# Substitutions in a nanobody against ribonuclease 3

The target is bacterial ribonuclease 3.

Target sequence: MEEAFSQRLGLRWNNRGLLRQALVHSSYANEHPEVRPSNERLEFLGDAFLDFVVAEELFRRCPDLSEGDLTALRSAVVEGKALARIALSLGVHQALLLGKGEEATGGRERSSTLAGAFEALVGAVLLDQGYQQAREFVLRTLGPLLEQVVAQGVPKDPKSLLQERVQGEGKGLPEYRTREVEGEGHGHLFLAEVWVEGKLVGQGWGPRKSLAEREAARQALERLYPDRPEKGLQ

Starting nanobody, numbered sequentially along the chain: QVQLQESGGGLVQAGGSLRLSCAGSGRTSGIFKMAWFRQAPGKEREFVSSIILIPGWTVYRDSVKGRFTIARDNAANAVYLQMNSLKPEDTAVYYCAALGWFTDEDYWGQGTQVTVSS

Here is the predicted structure of the unmutated complex.
């Protein structure tokens, strides 16, 4: 498993102990003191390195973006959910060592656990193979995310976008009024209204309050800004 | 952003086969994972199979393992579900779903009916 995982990553380890350590979640280390330390210190190192490499790459590839835009793109790329999806694509979830309790509660699929393990792996590569090799590893593994954010940006949450545009016109913040509506079938149904300066500007439905509110915001955007398609950091 | 359309459903005798397709349109380059779910009348929607598009990792519900195969169609931004050795309990509306790299929500198709007669 460890050998096959290393080969899939395309890495030759000088110290396989670092690879092994990167795969040791704290829950496993707690149950097996002989395998300490856990991957937590590697995660700390890898987190900082990952931020820098992604920031550097975005800076070079997106010369026309503002600092605020660059910060938003970097945050999306290094956000736990995105990193967890990278980890899944690499098979990290299969190689990770978890304690019994962590396994039983679904830790092998948990975003924070997978993202942390990927960051620990980056830290391990950095220590084992140096700066240039670790940078190349980061850029190679994050390729799908980087390509997307450079070419298309990140889809913006409709509520955030509506707030940005309304505030750009000098208007007050959107107000959401959401109520549960008795739905048909097996689930809850929510109706959300979004109001701007006392006027109803959008409505949306969803199985949760948050989803209904996102739909209301999306409708409001279509009504208030029909000639402004979402783009850029969308 | 991403629109999904299922096809290939229909009526089939027990023991038969069907192939469902799910085609995506829009910003399909941002899709991380695609999946099939199904919902029988009066029951909750249940997971059937999923595929992480790169490098192609698949997961199957235990009751369909060995009978169903999910795969990516190289010629299109599409996946298909090959369903063999169909049983009456496989009767359901089958939904395609997609998850993007950065989104918290799945994209869903409208579903396609599969009916397996005994």
């Amino acid at each position: 498993m460890e050998e096959a995982f290393s080969q899939r990553l395309g890495l030759r380890w000088n110290n396989r102990g670092l690879l092994r350590q990167a795969l040791v979640h704290s829950s496993y280390a707690n149950e097996h003191p002989e395998v300490r330390p856990s991957n937590e210190r590697l995660e700390f190192l890898g987190d900082a390195f990952l931020d820098f490499v992604v920031a550097e790459e975005l800076f070079r590839r997106c010369p026309d973006l503002s600092e605020g835009d660059l910060t938003a793109l970097r945050s999306a790329v290094v956000e736990g959910k995105a990193l967890a999806r990278i980890a899944l694509s690499l098979g990290v979830h299969q190689a990770l060592l978890l304690g019994k309790g962590e396994e039983a509660t679904g830790g092998r699929e948990r975003s924070s656990t997978l993202a942390g393990a990927f960051e620990a792996l980056v830290g391990a590569v950095l220590l084992d193979q140096g700066y240039q090799q670790a940078r190349e590893f980061v850029l190679r593994t994050l390729g799908p995310l980087l390509e997307q954010v450079v070419a298309q940006g990140v889809p913006k949450d409709p509520k955030s976008l509506l707030q940005e545009r309304v505030q750009g016109e000098g208007k007050g913040l959107p107000e959401y009024r959401t109520r549960e509506v008795e739905g048909e079938g097996h689930g809850h149904l929510f109706l959300a209204e979004v109001w701007v300066e006392g006027k109803l500007v959008g409505q949306g439905w969803g199985p949760r309050k948050s989803l209904a509110e996102r739909e209301a915001a999306r409708q409001a955007l279509e009504r208030l800004y029909p000639d402004r398609p979402e783009k850029g950091l969308q | 952003q991403v629109q999904l359309q299922e096809s290939g459903g229909g009526l089939v005798q027990a023991g038969g086969s069907l192939r469902l397709s799910c085609a995506g349109s829009g910003r399909t380059s941002g899709i991380f994972k695609m999946a099939w779910f199904r919902q029988a009348p009066g029951k909750e929607r249940e997971f059937v199979s999923s595929i992480i598009l790169i490098p192609g990792w698949t997961v199957y519900r235990d009751s369909v393992k060995g009978r169903f195969t999910i795969a990516r169609d190289n010629a299109a931004n599409a996946v298909y579900l090959q369903m063999n050795s169909l049983k009456p309990e496989d009767t359901a509306v089958y939904y395609c779903a997609a998850l993007g790299w950065f989104t918290d929500e799945d994209y869903w198709g409208q579903g396609t009916q599969v009916t397996v007669s005994s």

Nothing here was measured: every structure and every effect on binding is a model's prediction.

## Serine 50 to arginine, isoleucine 54 to leucine

Problem: In the binder's CDR2, Ser50 has no steady contact, while the backbone of Ile54 hydrogen-bonds to the target's Ser89. How do these substitutions affect recognition?

Solution: Predicted recognition suffers, and the starting design remains the incumbent. No reliable pose emerges, so contacts cannot explain the loss.

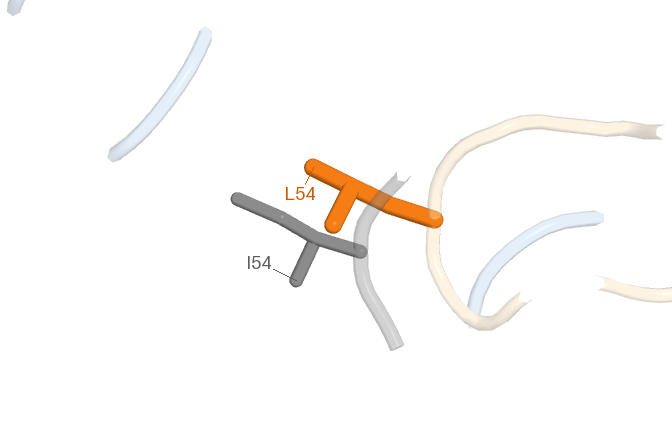
Isoleucine 54 to leucine, with old side chains gray and new ones orange; target residues, blue in these close-ups, are too distant to appear here. Throughout, dashed lines are the polar contacts of just the one model drawn; the description keeps to bonds found in a majority of the models.

## Glycine 30 to asparagine, isoleucine 54 to leucine, threonine 103 to tryptophan

Problem: Gly30 in CDR1 grazes the target's Gln148, while the backbones of Ile54 and CDR3's Thr103 hydrogen-bond to its Ser89 and Arg85. Does this design bind better?

Solution: No, it is predicted to bind far worse and is dropped. Its placement is uncertain, leaving the cause open.

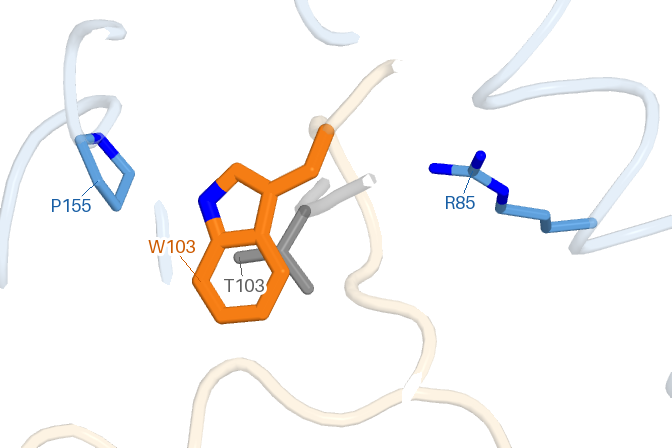
Threonine 103 to tryptophan, beside target Arg85 and Pro155.

## Isoleucine 52 to methionine, proline 55 to asparagine, glycine 100 to serine

Problem: Ile52 and Pro55 rest against the target's Leu88 and Ser89, and Gly100's backbone hydrogen-bonds to its Arg85. How does this design compare with the incumbent?

Solution: It is expected to underperform badly and is discarded. The model finds no dependable pose. Serine may crowd the backbone near Arg85, though any of the three could be responsible.

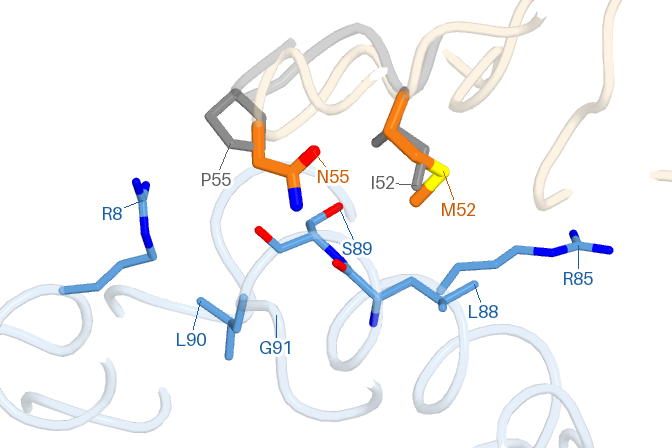
Proline 55 to asparagine and isoleucine 52 to methionine, overlaid on the earlier pose near target Leu88 and Ser89.

## Isoleucine 54 to leucine, proline 55 to glycine, threonine 103 to tryptophan

Problem: Ile54 and Pro55 both meet the target's Ser89, and Thr103's backbone bonds to its Arg85. What happens to recognition?

Solution: Predicted recognition improves, making this the incumbent. The pose shifts: Leu54 packs against Ser89, Gly55 only brushes it, and Trp103 lightly touches the target's Arg85 and Pro155. The binder's Trp57 gains contact with target Gly91, His93 and Gln94. Leu54 and Trp103 fared poorly alongside Pro55 and Asn30, so glycine's flexibility may help CDR2 settle, although no design isolates it.

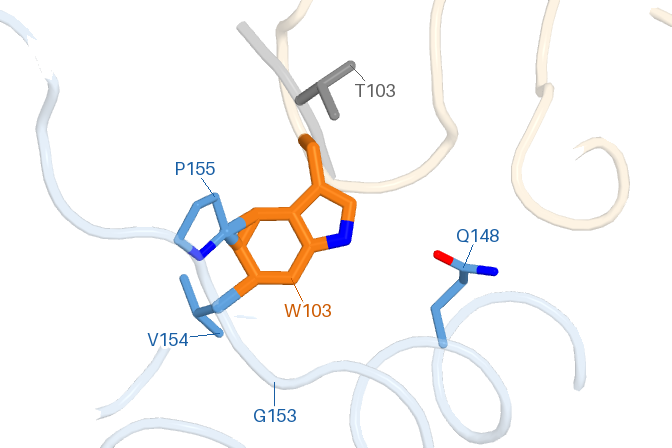
Threonine 103 to tryptophan near target Val154 and Pro155, with the old binder overlaid on the new pose.

## Leucine 54 to aspartate, aspartate 104 to glutamate

Problem: Leu54 lies against the target's Ser89, and Asp104 in CDR3 forms a salt bridge with its Lys81. Does this design bind better?

Solution: No, computed binding is far worse, and the incumbent stays. No trustworthy pose appears. Aspartate may be costly to bury at 54, or the longer glutamate may misplace its charge.

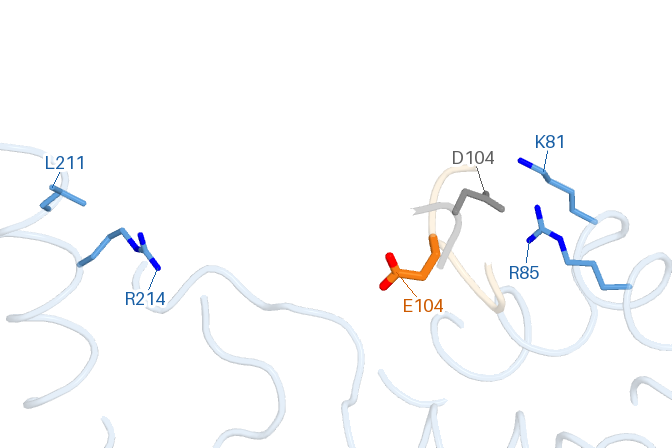
Aspartate 104 to glutamate, near target Lys81, Arg85 and Arg214.

## Glycine 30 to asparagine, phenylalanine 102 to leucine

Problem: Gly30 skims the target's Gln148, while Phe102 in CDR3 sits against its Ala76, Leu145, Val149 and Val154. How does this design compare with the incumbent?

Solution: It probably outperforms the incumbent in the model, and replaces it. Asn30 packs against Gln148 and hydrogen-bonds to the target's Gln152; Leu102 contacts Leu145 and Gln148. The amide plausibly suits these glutamines, while leucine keeps a smaller hydrophobic contact. Asn30 appeared in an earlier loss, so context seems to matter.

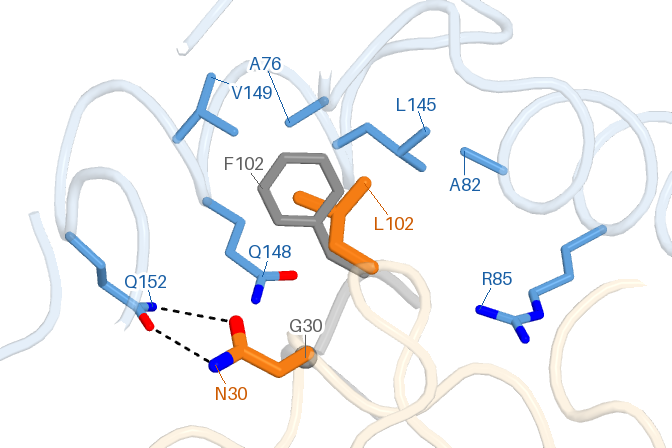
Phenylalanine 102 to leucine and glycine 30 to asparagine, near target Leu145, Gln148 and Gln152.

## Leucine 54 to phenylalanine, aspartate 104 to arginine, glutamate 105 to leucine

Problem: Leu54 now grazes the target's Ser89 and Pro144, Asp104 pairs with its Lys81 and Arg85, and Glu105 brushes its Pro155. How is recognition affected?

Solution: Predicted recognition suffers greatly, and the design is set aside. Its pose is unresolved, but arginine at 104 would likely turn two attractions into repulsions.

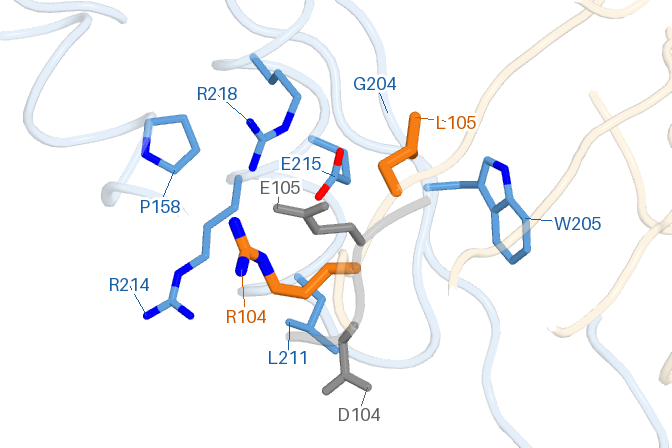
Aspartate 104 to arginine and glutamate 105 to leucine, near target Leu211, Arg214 and Glu215.

## Serine 29 to proline, phenylalanine 32 to aspartate

Problem: In CDR1, Ser29 has no lasting contact, while Phe32 leans on the target's Arg85 and Leu88. Does this design bind better?

Solution: No, it is modelled as far worse, with no convincing pose, and is dropped. Aspartate could attract Arg85 but cannot replace a ring's packing against Leu88; proline may also distort the loop.

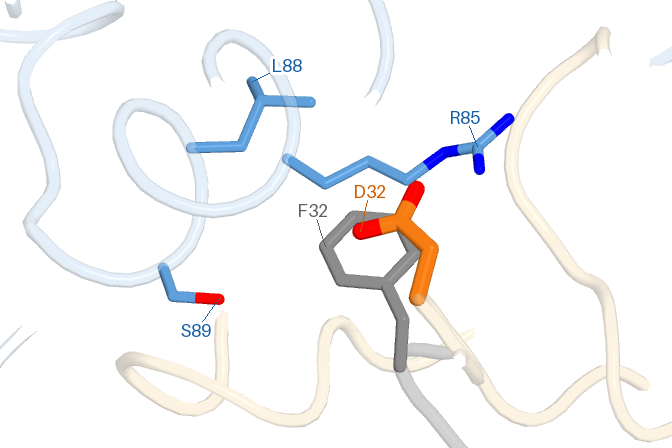
Phenylalanine 32 to aspartate, overlaid on the earlier pose beside target Arg85 and Leu88.

## Serine 50 to glycine, aspartate 104 to lysine

Problem: Ser50 makes no steady contact, and Asp104 bridges the target's Lys81 and Arg85. How does this design compare with the incumbent?

Solution: It is predicted to fall far short, so the incumbent holds. Docking is again uncertain. Like arginine, lysine probably repels this basic patch, though glycine's share is unknown.

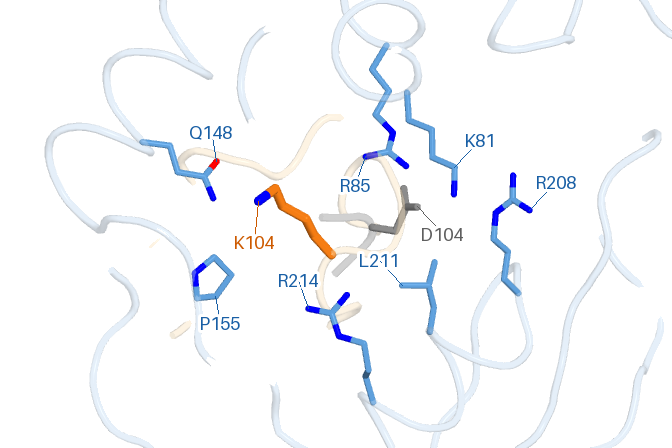
Aspartate 104 to lysine, overlaid on the earlier pose near target Lys81, Arg85 and Arg208.

## Glycine 55 to asparagine, glycine 100 to arginine

Problem: Gly55 lightly touches the target's Ser89, and Gly100's backbone bonds to its Arg85. What do these substitutions do to recognition?

Solution: Predicted recognition falls sharply, and neither is kept. No reliable pose forms. Both designs that enlarge Gly100 lose, suggesting little room there, but both also carry Asn55.

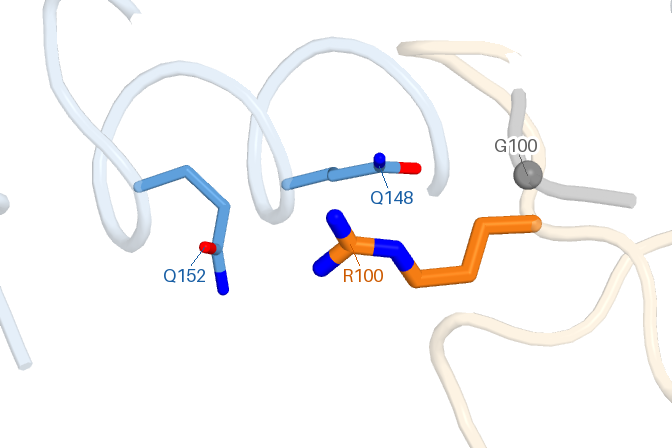
Glycine 100 to arginine, near target Gln148 and Gln152.

## Tryptophan 103 to threonine, glutamate 105 to tyrosine

Problem: Trp103 now covers the target's Ala76, Val154 and Pro155, and Glu105 just reaches Pro155. Does this design bind better?

Solution: No, predicted binding is about the same, and the incumbent stays. In a shifted pose, Thr103 packs against Pro155 and regains its backbone bond to the target's Arg85, while Tyr105 grazes target Leu211. The hydrogen bond may offset the lost packing.

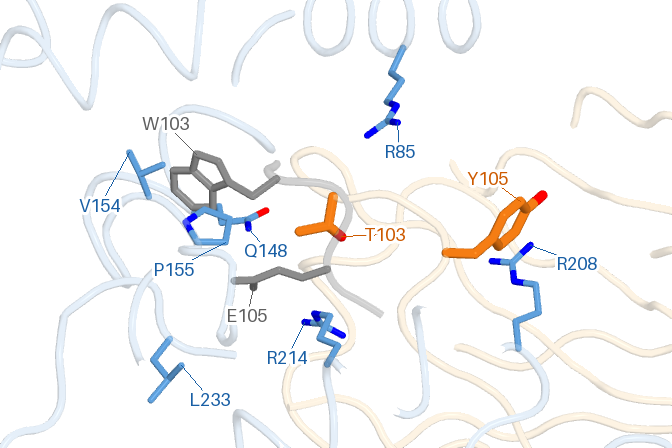
Tryptophan 103 to threonine and glutamate 105 to tyrosine, near target Arg85, Val154 and Pro155.

## Arginine 27 to lysine, glycine 55 to alanine, valine 59 to isoleucine

Problem: Arg27 in CDR1 packs against and hydrogen-bonds to the target's Gln152, Gly55 skims its Ser89, and Val59 has no steady partner. How does this design compare with the incumbent?

Solution: It is expected to underperform by a wide margin and is discarded. Lys27 keeps the packing but loses the bond, Ala55 presses against Ser89, and Ile59 finds no partner. The binder's Trp57 loses target His93. Lysine's shorter reach or a less flexible CDR2 may contribute, but these modest changes hardly explain so large a drop.

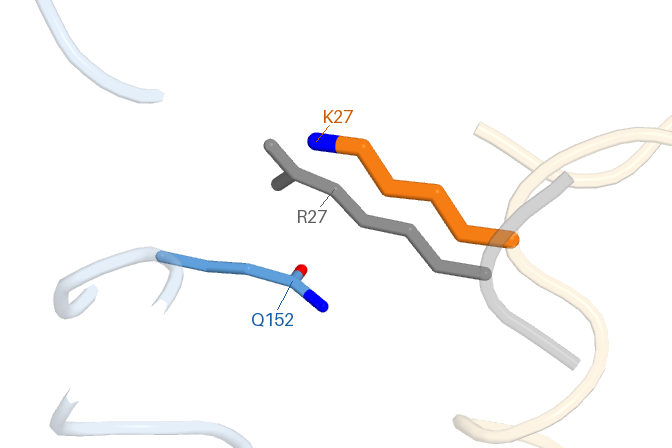
Arginine 27 to lysine, beside target Gln152.

## Arginine 27 to glycine, asparagine 30 to aspartate, lysine 33 to histidine

Problem: Arg27 and Asn30 both hydrogen-bond to the target's Gln152, Asn30 also meets its Gln148, and Lys33 makes no lasting contact. How does recognition respond?

Solution: Predicted recognition suffers severely, and the incumbent remains. The pose is undetermined. Glycine and aspartate lack the original side chains' hydrogen-bond donors, which may release Gln152.

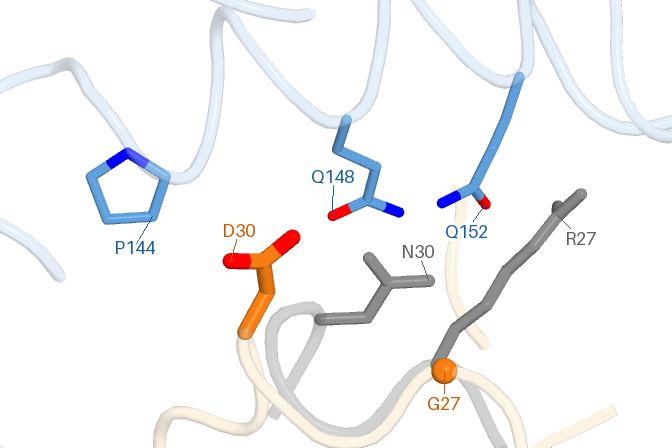
Asparagine 30 to aspartate and arginine 27 to glycine, overlaid on the earlier pose near target Gln148 and Gln152.

## Serine 50 to arginine, tyrosine 107 to tryptophan

Problem: Neither Ser50 nor CDR3's Tyr107 steadily touches the target. Does this design bind better?

Solution: Yes, it is predicted to bind better and becomes the incumbent. Arg50 forms a salt bridge with the target's Glu109, while Trp107 makes no steady contact. In the framework, Arg45 gains target Leu189, and Phe47 gains target Gly187 and a backbone bond to Glu182. The charge pair may help, but Arg50 was part of a loss in the starting design, so any benefit probably depends on the other substitutions present.

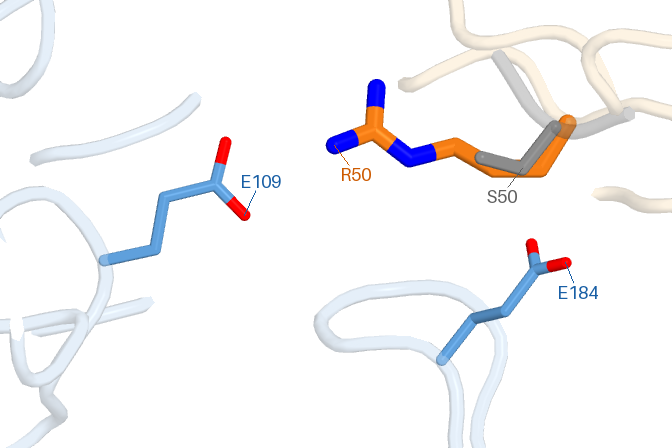
Serine 50 to arginine, near target Glu109 and Glu184.

## Leucine 54 to threonine, tryptophan 57 to isoleucine

Problem: Leu54 brushes the target's Ser89 and Pro144. Trp57 spans its Arg8, Ser89, Gly91, His93 and Gln94, and hydrogen-bonds to the backbone of its Leu88 and Ser89. How does this design compare with the incumbent?

Solution: It probably underperforms heavily, by the model's account, and is dropped. The pose shifts, Thr54 only grazes Ser89, and Ile57 retains just His93. The binder's Phe37 loses target Leu189, and its Glu44 loses target Arg179 and Val181. Isoleucine lacks tryptophan's broad ring and NH donor, the likeliest cause.

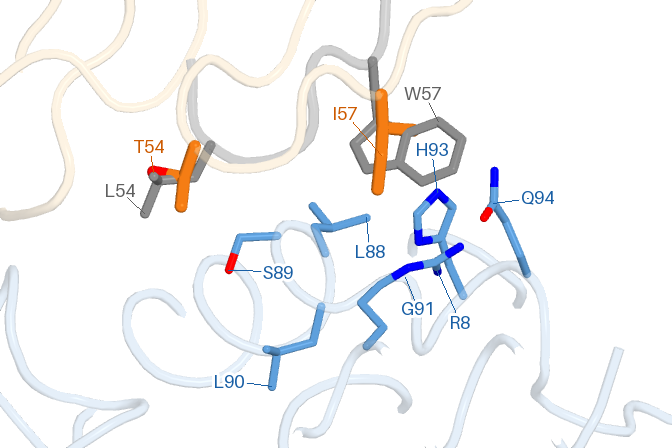
Tryptophan 57 to isoleucine and leucine 54 to threonine, near target Arg8, Ser89 and His93.

## The final design

The best design carries Asn30, Arg50, Leu54, Gly55, Leu102, Trp103 and Trp107. It is predicted to bind far better than the start, with a confidently modelled interface.

Final sequence: QVQLQESGGGLVQAGGSLRLSCAGSGRTSNIFKMAWFRQAPGKEREFVSRIILLGGWTVYRDSVKGRFTIARDNAANAVYLQMNSLKPEDTAVYYCAALGWLWDEDWWGQGTQVTVSS

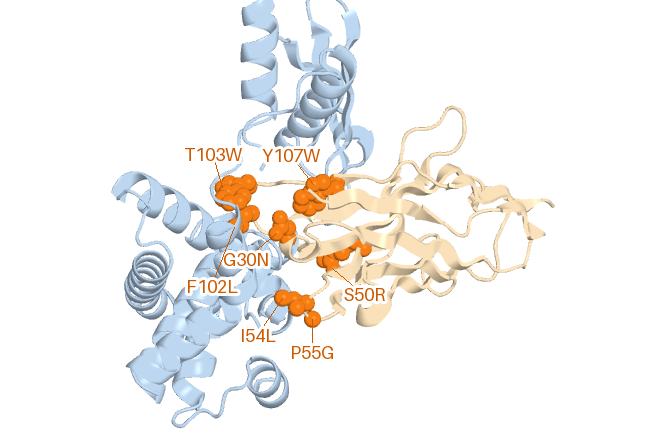
The final complex, with the target pale blue, the binder pale orange and side chains that differ from the start as orange spheres.

## What the predictions favor

The models favor aromatic binder residues around the target's Arg85 to Gln94: Phe32 against Arg85 and Leu88, Trp57 across Ser89 to Gln94, and Trp101 against Arg85, Ile86 and Leu145. Hydrophobic Leu102 also suits target Leu145, while position 103 appears more tolerant.

Polar contacts call for matched partners: aspartate at binder position 104 for the target's Lys81, Arg85 and Arg208, arginine at 50 for its Glu109, and donors at 27 and 30 for its Gln152. The framework's Glu44 and Arg61 pair with target Arg179 and Glu182.

The predictions discourage positive charge at binder position 104, loss of the rings at 32 or 57, and enlargement of Gly55 or Gly100. Every substitution came with others, so these preferences remain inferences.